# Mutating a minibinder against LptE

The target was the LPS-assembly lipoprotein LptE from a Nitrospinota bacterium. Its binding site spanned strands, adjoining loops and part of a helix.

Target sequence: MNGALLRAGYKFGLSLLLGVFLMAGCGYDLEGTLRPGRLKSARTISIPAFVNKTNEPSLGRAVTKAVRSRFLRDGRLRVSDSPDADVALEGVLRAYRLSPIGFTRADRAQQYRVVVRTRIRLRDKERQKLLINQDLESHAEFAISSSIAQSDTNRSNANQQVADSLSKDVVSLVLEDF

Starting 71-residue minibinder: DDDDDDDQFSLSYEERLQKHQAAFRRVVPDASDEEKELFLQTFRRYSGIPDPEDFMQVFMLFLQQLQQQQQ

Co-folded model of the target and the binder:
């Protein structure tokens, strides 16, 4: 076959292969993703303030802010304040405990562990069912010294570390199947 | 869901206050107004410490600072 016919066949064959490739590529966004039925059609998430049933008054705001910020940075679900969001993430801070983890002999500073237990629920508003219902435990450590101001700063920083750790676990839990 | 109920493993704020106040009265009988105020400030910050002995160790650490400032 001369060069003109070979070039025409090559262009037709390349166009056909490109068409098949594009069709296969479109299937990549279908049921083959890490999105099981519970999050299959969800686009928006509402994240009401976490309910604080603990005696640590600032913990609810710190956790709510950290969780909302991490979903905003991730971007796979749009954070919405609307009651019509596709899913609702509900958190209850159930326990806040401070326990000594070390007794030093001459050191006036003691190491404490913050332990927070949180119930996480994810509701599918469209299907009216509960997708996630489990407890998470988060912890951080800080020092209590004779300086009241320094000890308060250390505790506040540990609370923020708990909020950050919890926010990571919550996002991973919700988006694990995405 | 039953899991929406209060955490049965935690004392209420008021119950924990009563427990820690009892320990404070035993350790610091005839407490001054400054010592009572320090107790309340410490409790507001560290009510998350459930064991009254652990709580009193933290309070005593702060009390020593208060007493040093007065000398």
């Amino acid at each position: 076959m001369n060069g003109a016919l070979l070039r025409a066949g090559y262009k037709f064959g390349l166009s056909l292969l490109l068409g098949v490739f594009l069709m296969a590529g479109c299937g990549y966004d279908l049921e083959g993703t890490l999105r099981p039925g519970r999050l299959k059609s969800a686009r928006t998430i509402s994240i009401p303030a976490f309910v604080n049933k603990t005696n640590e008054p600032s913990l609810g705001r710190a956790v709510t802010k950290a969780v909302r910020s991490r979903f905003l940075r991730d971007g796979r679900l749009r954070v919405s304040d609307s009651p019509d969001a596709d899913v609702a993430l509900e958190g209850v801070l159930r326990a806040y405990r401070l326990s000594p983890i070390g007794f030093t002999r001459a050191d006036r500073a003691q190491q404490y562990r913050v332990v927070v237990r949180t119930r996480i629920r994810l509701r599918d508003k469209e299907r009216q069912k509960l997708l996630i219902n489990q407890d998470l435990e988060s912890h951080a450590e800080f020092a209590i010294s004779s300086s009241i101001a320094q000890s308060d700063t250390n505790r506040s920083n540990a609370n923020q570390q708990v909020a950050d750790s919890l926010s990571k676990d919550v996002v991973s839990l919700v988006l694990e199947d995405f | 869901d039953d899991d929406d109920d209060d955490d049965q493993f935690s004392l209420s704020y008021e119950e924990r206050l009563q427990k820690h106040q009892a320990a404070f009265r035993r350790v610091v009988p005839d407490a001054s107004d400054e010592e009572k105020e320090l107790f309340l400030q410490t409790f507001r910050r560290y009510s998350g410490i459930p064991d009254p002995e652990d709580f009193m160790q933290v309070f005593m650490l702060f009390l020593q600072q208060l007493q040093q400032q007065q000398q």

All structures and binding effects here were computed and would need experimental confirmation. Each step mutated the current lead, the best binder so far, beginning with the starting design.

## Step 1: D4N, L61A

Binder Leu61, in helix 3, rested against target Arg108, Ser145 and Ser146, while Asp4, in the N-terminal tail, had no steady partner. Evaluation predicted that the mutations hurt binding. Ala61 only grazed target Ser146, and Asn4 only grazed target Arg94, so lost packing at 61 was a plausible cause.

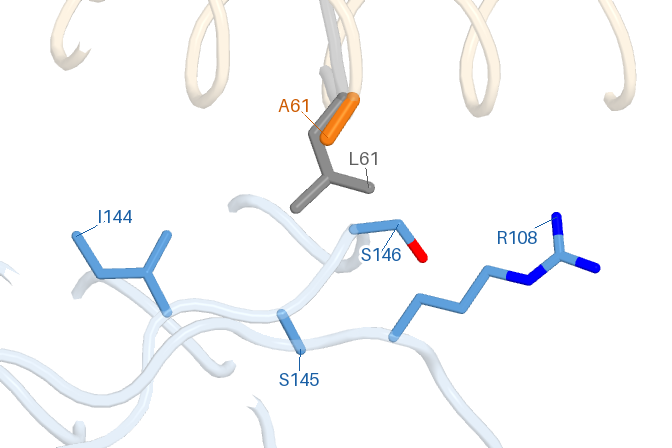
L61A is shown with the old side chain gray, the new one orange, and target Arg108, Ile144, Ser145 and Ser146 blue. Dashes in these pictures mark polar contacts in a single prediction; the discussion ignores those that don't recur across predictions.

## Step 2: L38A, R45Q

In binder helix 2, Leu38 brushed target Ile148, and Arg45 lay against target Arg155 and formed a salt bridge with Asp152. The prediction marked this as a probably neutral change, and it was not kept. Gln45 made a backbone hydrogen bond with target Arg155, and binder Leu66 reached target Ile148. The salt bridge appeared replaceable.

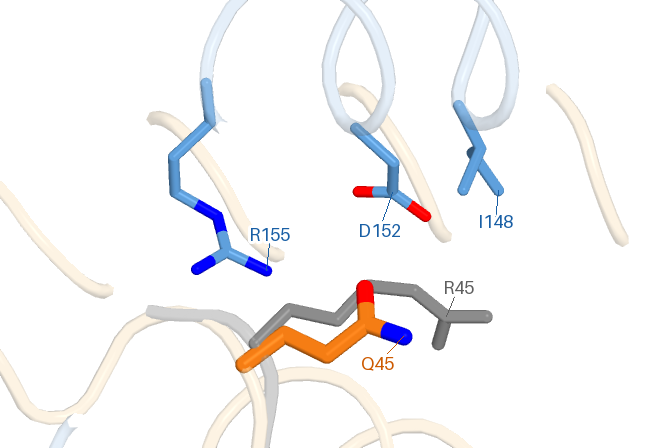
R45Q is shown with target Ile148, Asp152 and Arg155.

## Step 3: D1E, D3N, D7E, I49V

Binder loop residue Ile49 sat against target Leu98 and Tyr112; the mutated aspartates had no lasting contacts. Following these mutations, predicted binding was greatly reduced. The pose shifted, and Val49 kept target Leu98 but lost Tyr112. Glu1 formed salt bridges with target Arg119 and Arg121, which apparently could not offset the poorer packing.

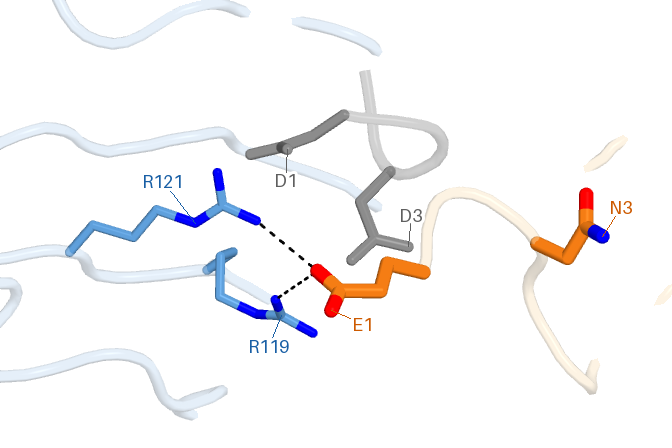
D1E and D3N are shown with target Arg119 and Arg121, the old binder overlaid on the new pose.

## Step 4: D4N, Y13F, I49E, Q64M

Binder Tyr13 touched target Asn55, Ile49 covered target Leu98 and Tyr112, and Gln64 hydrogen-bonded to target Arg108; Asp4 was free. The variant was predicted to bind far less strongly. It could not be placed reliably, so its contacts were unknown. Putting a carboxylate at the hydrophobic contact of position 49 was one likely liability.

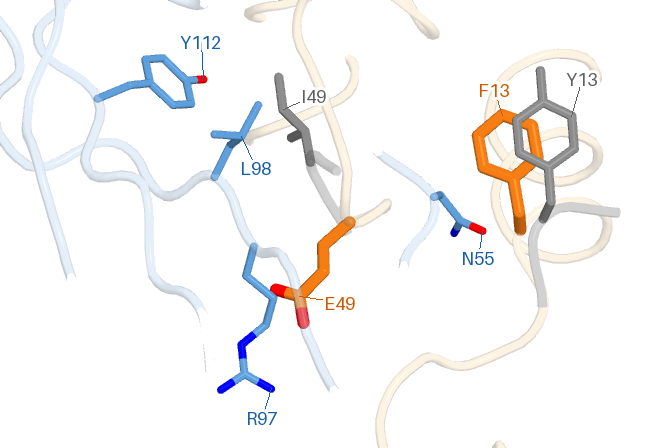
I49E and Y13F are overlaid on the earlier pose beside target Asn55, Leu98 and Tyr112.

## Step 5: D4E, V58A, F62Y, Q65M

Binder Val58 contacted target Tyr112 and Ile144, and Phe62 nestled among target Ile144, Ser146, Ile148 and Ser151. Binder Gln65 met target Ser146 and the Ile148 backbone; Asp4 had no partner. In the computed evaluation, the mutations hurt binding severely. No dependable pose emerged. Shrinking 58 and adding a hydroxyl at 62 may both have disrupted packing around target Ile144.

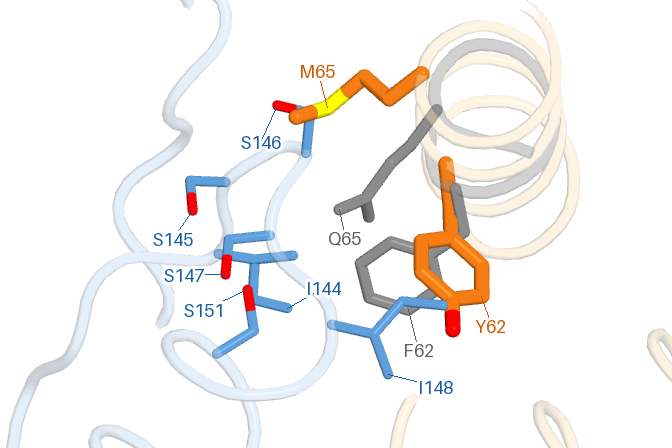
F62Y and Q65M are overlaid on the earlier pose beside target Ile144, Ser146, Ile148 and Ser151.

## Step 6: R45H, Y46W

Binder Arg45 paired with target Asp152. Its neighbor Tyr46 hydrogen-bonded to the same aspartate and lay against target Leu98, Phe142, Ile144 and Arg155. The prediction pointed to a worse binder. Trp46 kept that packing and added target Ser151, but both polar links to Asp152 vanished, and binder Leu61 left target Arg108. The larger ring may have fitted less well.

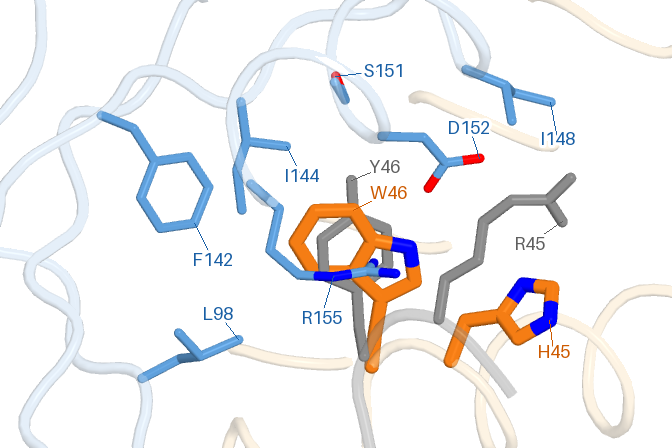
Y46W and R45H are shown with target Leu98, Phe142, Ile144, Asp152 and Arg155.

## Step 7: G48V, D54R

Binder Gly48 shared a backbone hydrogen bond with target Leu98, and Asp54 leaned on target Pro100. After the mutations, modelled binding was essentially unaltered, and the current lead stayed. Val48 packed against target Tyr96 and Leu98, perhaps compensating for the lost hydrogen bond. Arg54 still met target Pro100, suggesting that charge mattered little there.

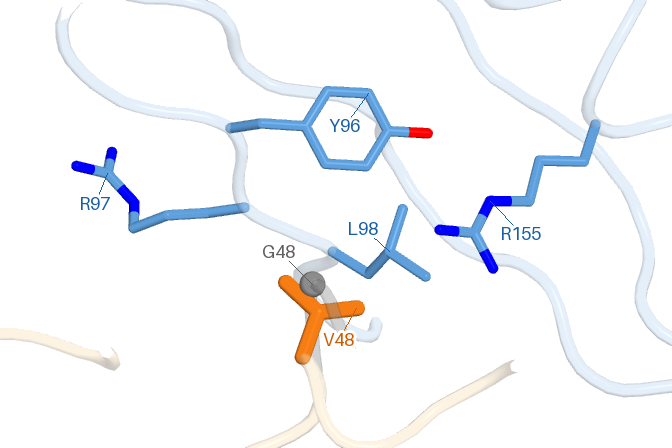
G48V is shown with target Tyr96, Arg97, Leu98 and Arg155.

## Step 8: D6E, D7A, Q18E, F62Q

Of these binder residues, only Phe62 steadily engaged the target, at Ile144, Ser146, Ile148 and Ser151. The variant was expected to bind less strongly. Gln62 hydrogen-bonded to the target Ser145 backbone but lost Ile144 and Ser151, while Glu6 paired with target Lys53. The new polar contacts seemed a poor exchange for aromatic packing.

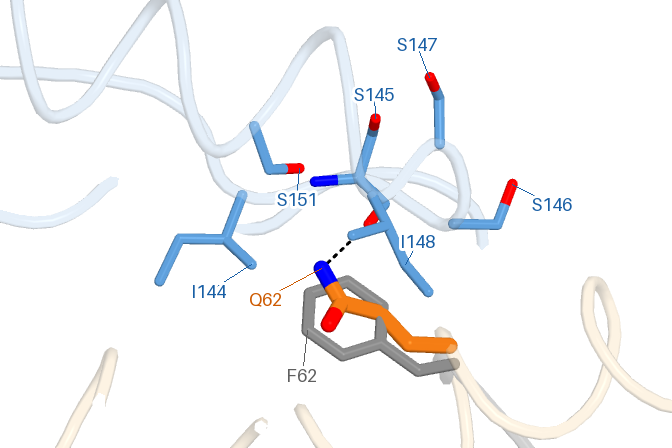
F62Q is shown with target Ile144, Ser145, Ser146, Ile148 and Ser151.

## Step 9: V58I, Q65N

Binder Val58 touched target Tyr112 and Ile144, while Gln65 touched target Ser146 and hydrogen-bonded to the Ile148 backbone. As computed, the mutations neither helped nor hurt binding, and they were dropped. Ile58 kept the same partners, and Asn65 bonded to the target Ser146 backbone instead. Conserved chemistry probably explained the tolerance.

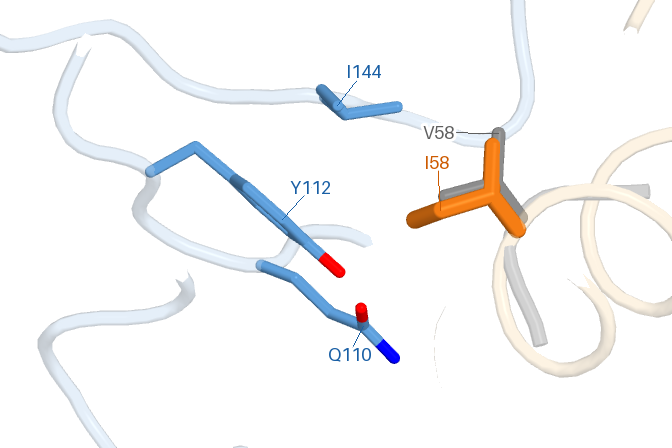
V58I is shown with target Gln110, Tyr112 and Ile144.

## Step 10: L61Q, Q65V

Binder Leu61 contacted target Arg108, Ser145 and Ser146, and Gln65 held the target Ile148 backbone. Modelling flagged a probably worse binder. Gln61 hydrogen-bonded to the target Arg108 backbone but left Ser145. Val65 retained target Ser146 without any hydrogen bond. Either loss could have outweighed the contacts gained near the binder's N terminus.

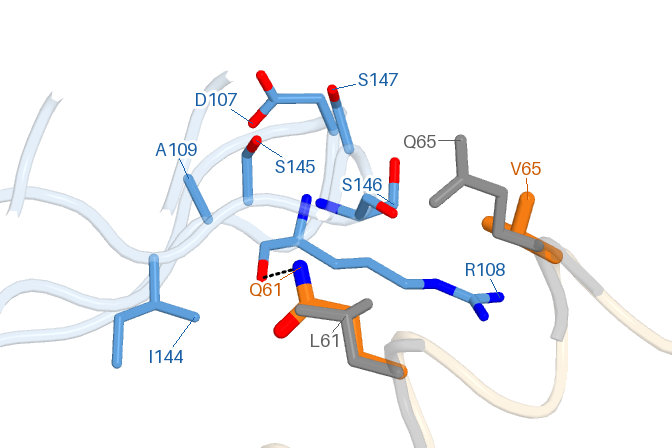
L61Q and Q65V are shown with target Arg108, Ser145 and Ser146.

## Step 11: D6E, D7E, P50A, Q65E

Binder Asp6 and Asp7 lacked steady partners, Pro50 skimmed target Leu98, and Gln65 engaged target Ser146 and Ile148. Following these mutations, predicted binding was enhanced, and the variant became the current lead. Glu6 lay against target Arg94, and Glu7 formed salt bridges with target Arg94 and Arg117, though near the like-charged Asp135. Glu65 kept only target Ser146, and Ala50 grazed target Arg97. Longer acidic side chains may have reached the arginines better, but no mutation was tested alone.

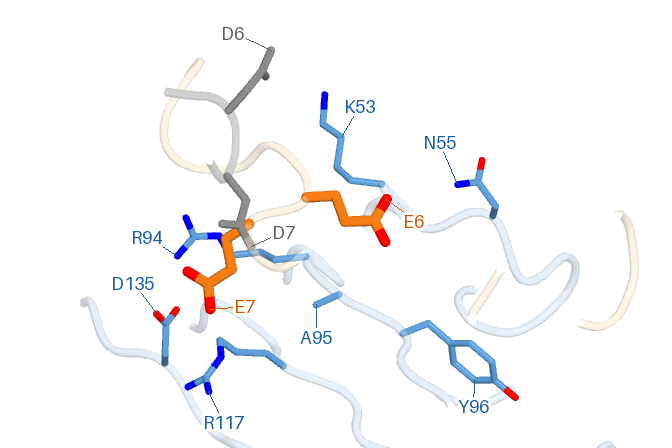
D6E and D7E are shown with target Arg94, Arg117 and Asp135, the old binder overlaid on the new pose.

## Step 12: D3E, L38F

Binder Asp3 now had a backbone hydrogen bond with target Arg94 and a salt bridge with Arg121; Leu38 scarcely reached target Ile148. The variant was predicted to bind about as strongly and was not adopted. Phe38 settled onto target Ile148, but Glu3 lost the aspartate's links and binder Glu7 released target Arg94. Gains and losses plausibly cancelled.

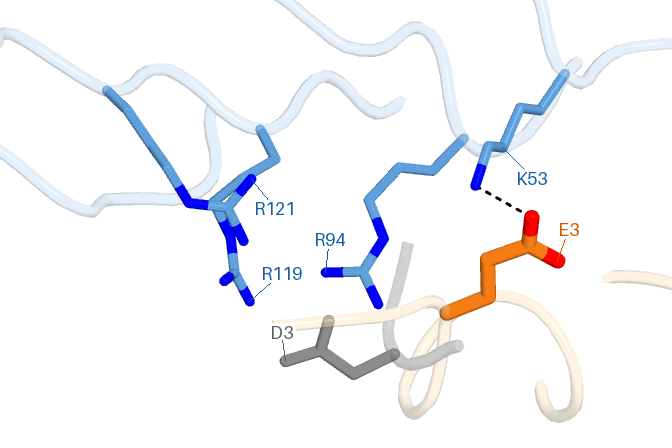
D3E is shown with target Lys53, Arg94, Arg119 and Arg121.

## Step 13: D3L, V58I, L61I, E65W

Binder Asp3 engaged target Arg94 and Arg121, and Val58 met target Tyr112 and Ile144. Binder Leu61 touched target Ser145 and shared Ser146 with Glu65. Evaluation predicted that this set hurt binding badly. Leu3 had no partner, Ile61 lost target Ser145, and Trp65 added target Ile148. Ile58 kept its contacts and had been tolerated earlier, so suspicion fell on the lost acidic groups or the changed shapes at 61 and 65.

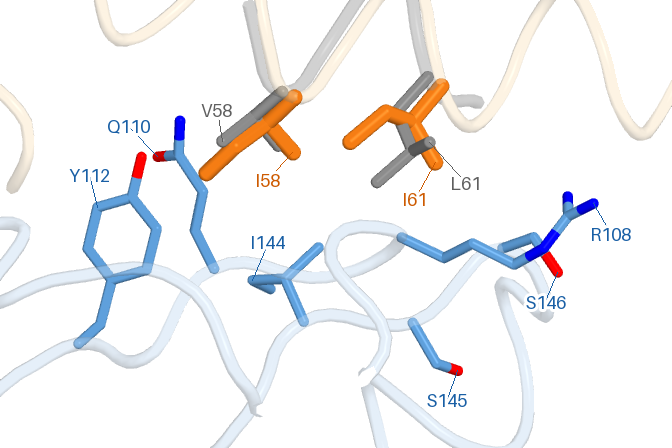
L61I and V58I are shown with target Tyr112, Ile144, Ser145 and Ser146.

## Step 14: R44Q, Y46F

Binder Arg44 had no steady contact, while Tyr46 lay against target Phe142, Ile144 and Arg155 and hydrogen-bonded to Asp152. The prediction indicated a better binder, which became the current lead. Phe46 contacted target Ile144, Ser151 and Arg155. Binder Arg45 gained target Ile148 and a backbone hydrogen bond with Arg155, and Phe62 gained target Ser147, although binder Asp3 and Glu7 lost their links to target Arg94. Removing the hydroxyl may have let the helices seat better; removing the charge at 44 could also have contributed.

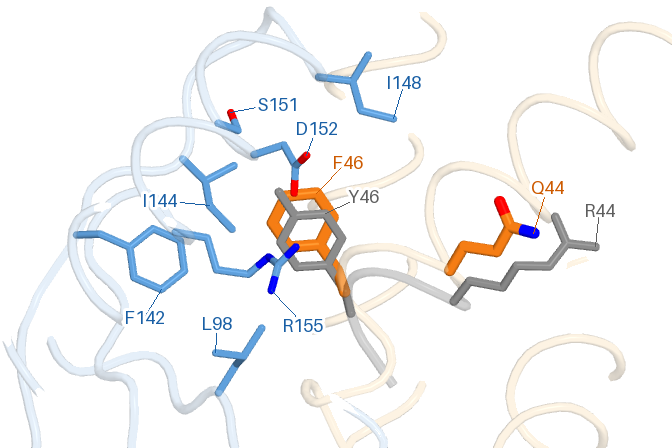
Y46F and R44Q are shown with target Ile144, Ile148, Ser151, Asp152 and Arg155.

## Step 15: E6D, Q8L, F46Y, E65Q

Binder Phe46 rested on target Ile144, Ser151 and Arg155, and Glu65 on target Ser146. Binder Gln8 brushed target Arg97, and Glu6 was now free. After the mutations, computed binding was reduced. Tyr46 regained target Asp152, but the contacts that binder Arg45 and Phe62 had just acquired disappeared. The other mutated positions changed little, pointing tentatively to the hydroxyl.

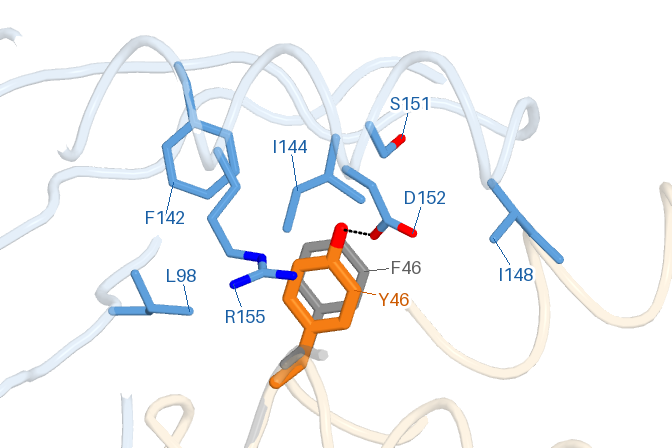
F46Y is shown with target Phe142, Ile144, Asp152 and Arg155.

## Step 16: D5H, E6D, R45K, L61R

Binder Asp5 paired with target Arg94 and Arg45 with target Asp152. Binder Leu61 now only skimmed target Ile144 through Ser146, and Glu6 remained free. The variant was expected to bind about as strongly, so the current lead stayed. Lys45 reproduced the arginine's contacts. Arg61 reached target Arg108 and Ala109, possibly offsetting the salt bridge lost at His5.

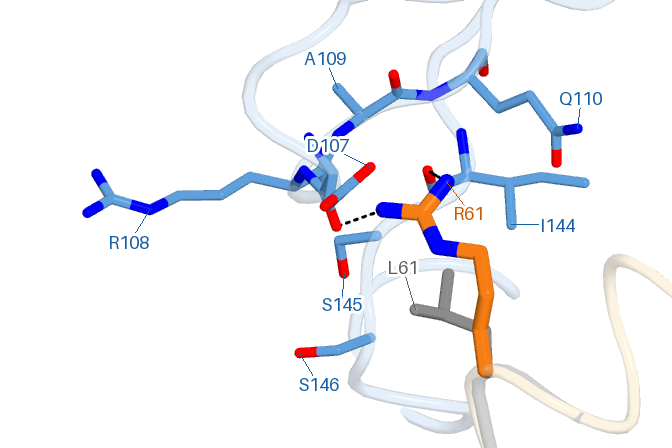
L61R is shown with target Arg108, Ala109, Ile144 and Ser146.

## Step 17: F46R, I49T

Binder Phe46 covered target Ile144, Ser151 and Arg155, and Ile49 covered target Leu98 and Tyr112. These mutations were computed to hurt binding greatly. No trustworthy pose was found. Both replaced hydrophobic side chains with polar ones, and Arg46 may also have been repelled by target Arg155.

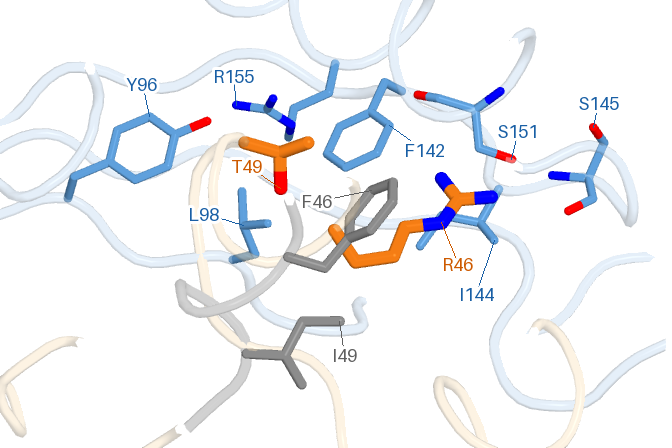
F46R and I49T are overlaid on the earlier pose beside target Leu98, Ile144, Ser151 and Arg155.

## Step 18: Q8D, F46Y, D54P, E65Q

Binder Phe46 met target Ile144, Ser151 and Arg155, Asp54 met target Pro100, Glu65 met target Ser146, and Gln8 grazed target Arg97. The prediction labelled the variant a probably worse binder. Pro54 kept its partner, Asp8 had none, and Gln65 loosened. Tyr46 hydrogen-bonded to target Arg155, and binder Arg45 and Phe62 again lost their added contacts. This supported a preference for phenylalanine, although E65Q accompanied both returns to tyrosine.

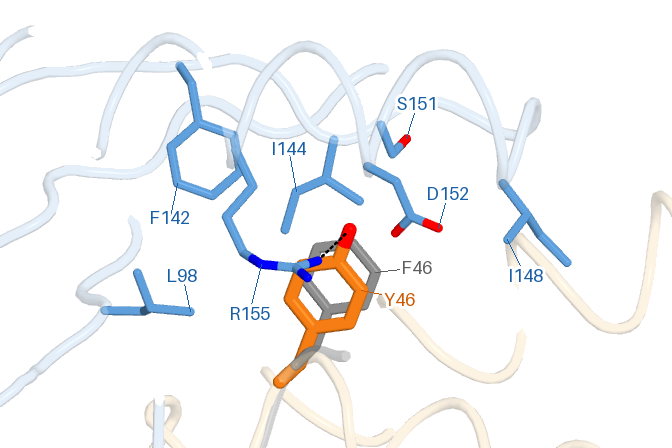
F46Y is shown with target Phe142, Ile144, Ser151 and Arg155.

## The final design

The best design came from step 14 and carried D6E, D7E, R44Q, Y46F, P50A and Q65E. It was predicted to bind far better than the starting design, with a confidently modelled interface.

Final sequence: DDDDDEEQFSLSYEERLQKHQAAFRRVVPDASDEEKELFLQTFQRFSGIADPEDFMQVFMLFLQELQQQQQ

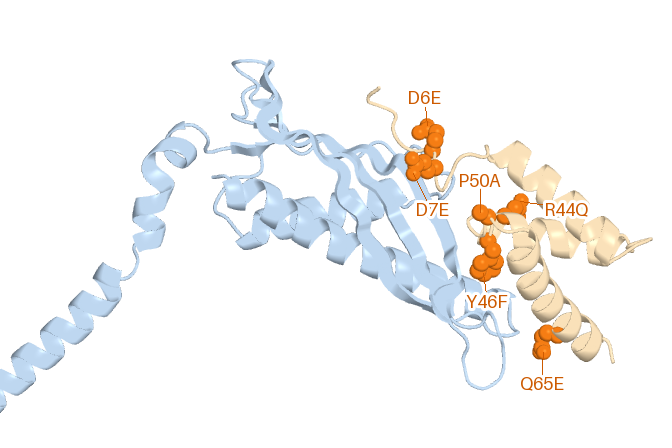
The final complex is shown with the target pale blue, the binder pale orange, and side chains that differ from the start as orange spheres.

## What this target wants from a binder

The predictions favored a hydrophobic center built from binder Phe46 and Phe62 around target Ile144 and Ser151, Ile49 on target Leu98 and Tyr112, and valine or isoleucine at 58 against target Tyr112 and Ile144. Because mutations always came in groups, these preferences remained inferences.

Around that center, the predictions favored an acidic binder tail near target Arg94, though its individual salt bridges shifted, and a polar residue at 65 beside target Ser146, glutamate in the best design. Binder position 45 tolerated lysine or glutamine, 48 tolerated valine, and 54 and 61 tolerated arginine.

The binder changes to avoid, judging by the variants predicted to be weaker, were tyrosine, tryptophan or arginine at 46, smaller or polar residues at 49, alanine at 58, and glutamine or tyrosine at 62. Alanine, glutamine or isoleucine at 61 and hydrophobic residues at 65 also appeared only in such variants. New salt bridges at the edge did not rescue predicted binding when packing at 49 or 62 was lost.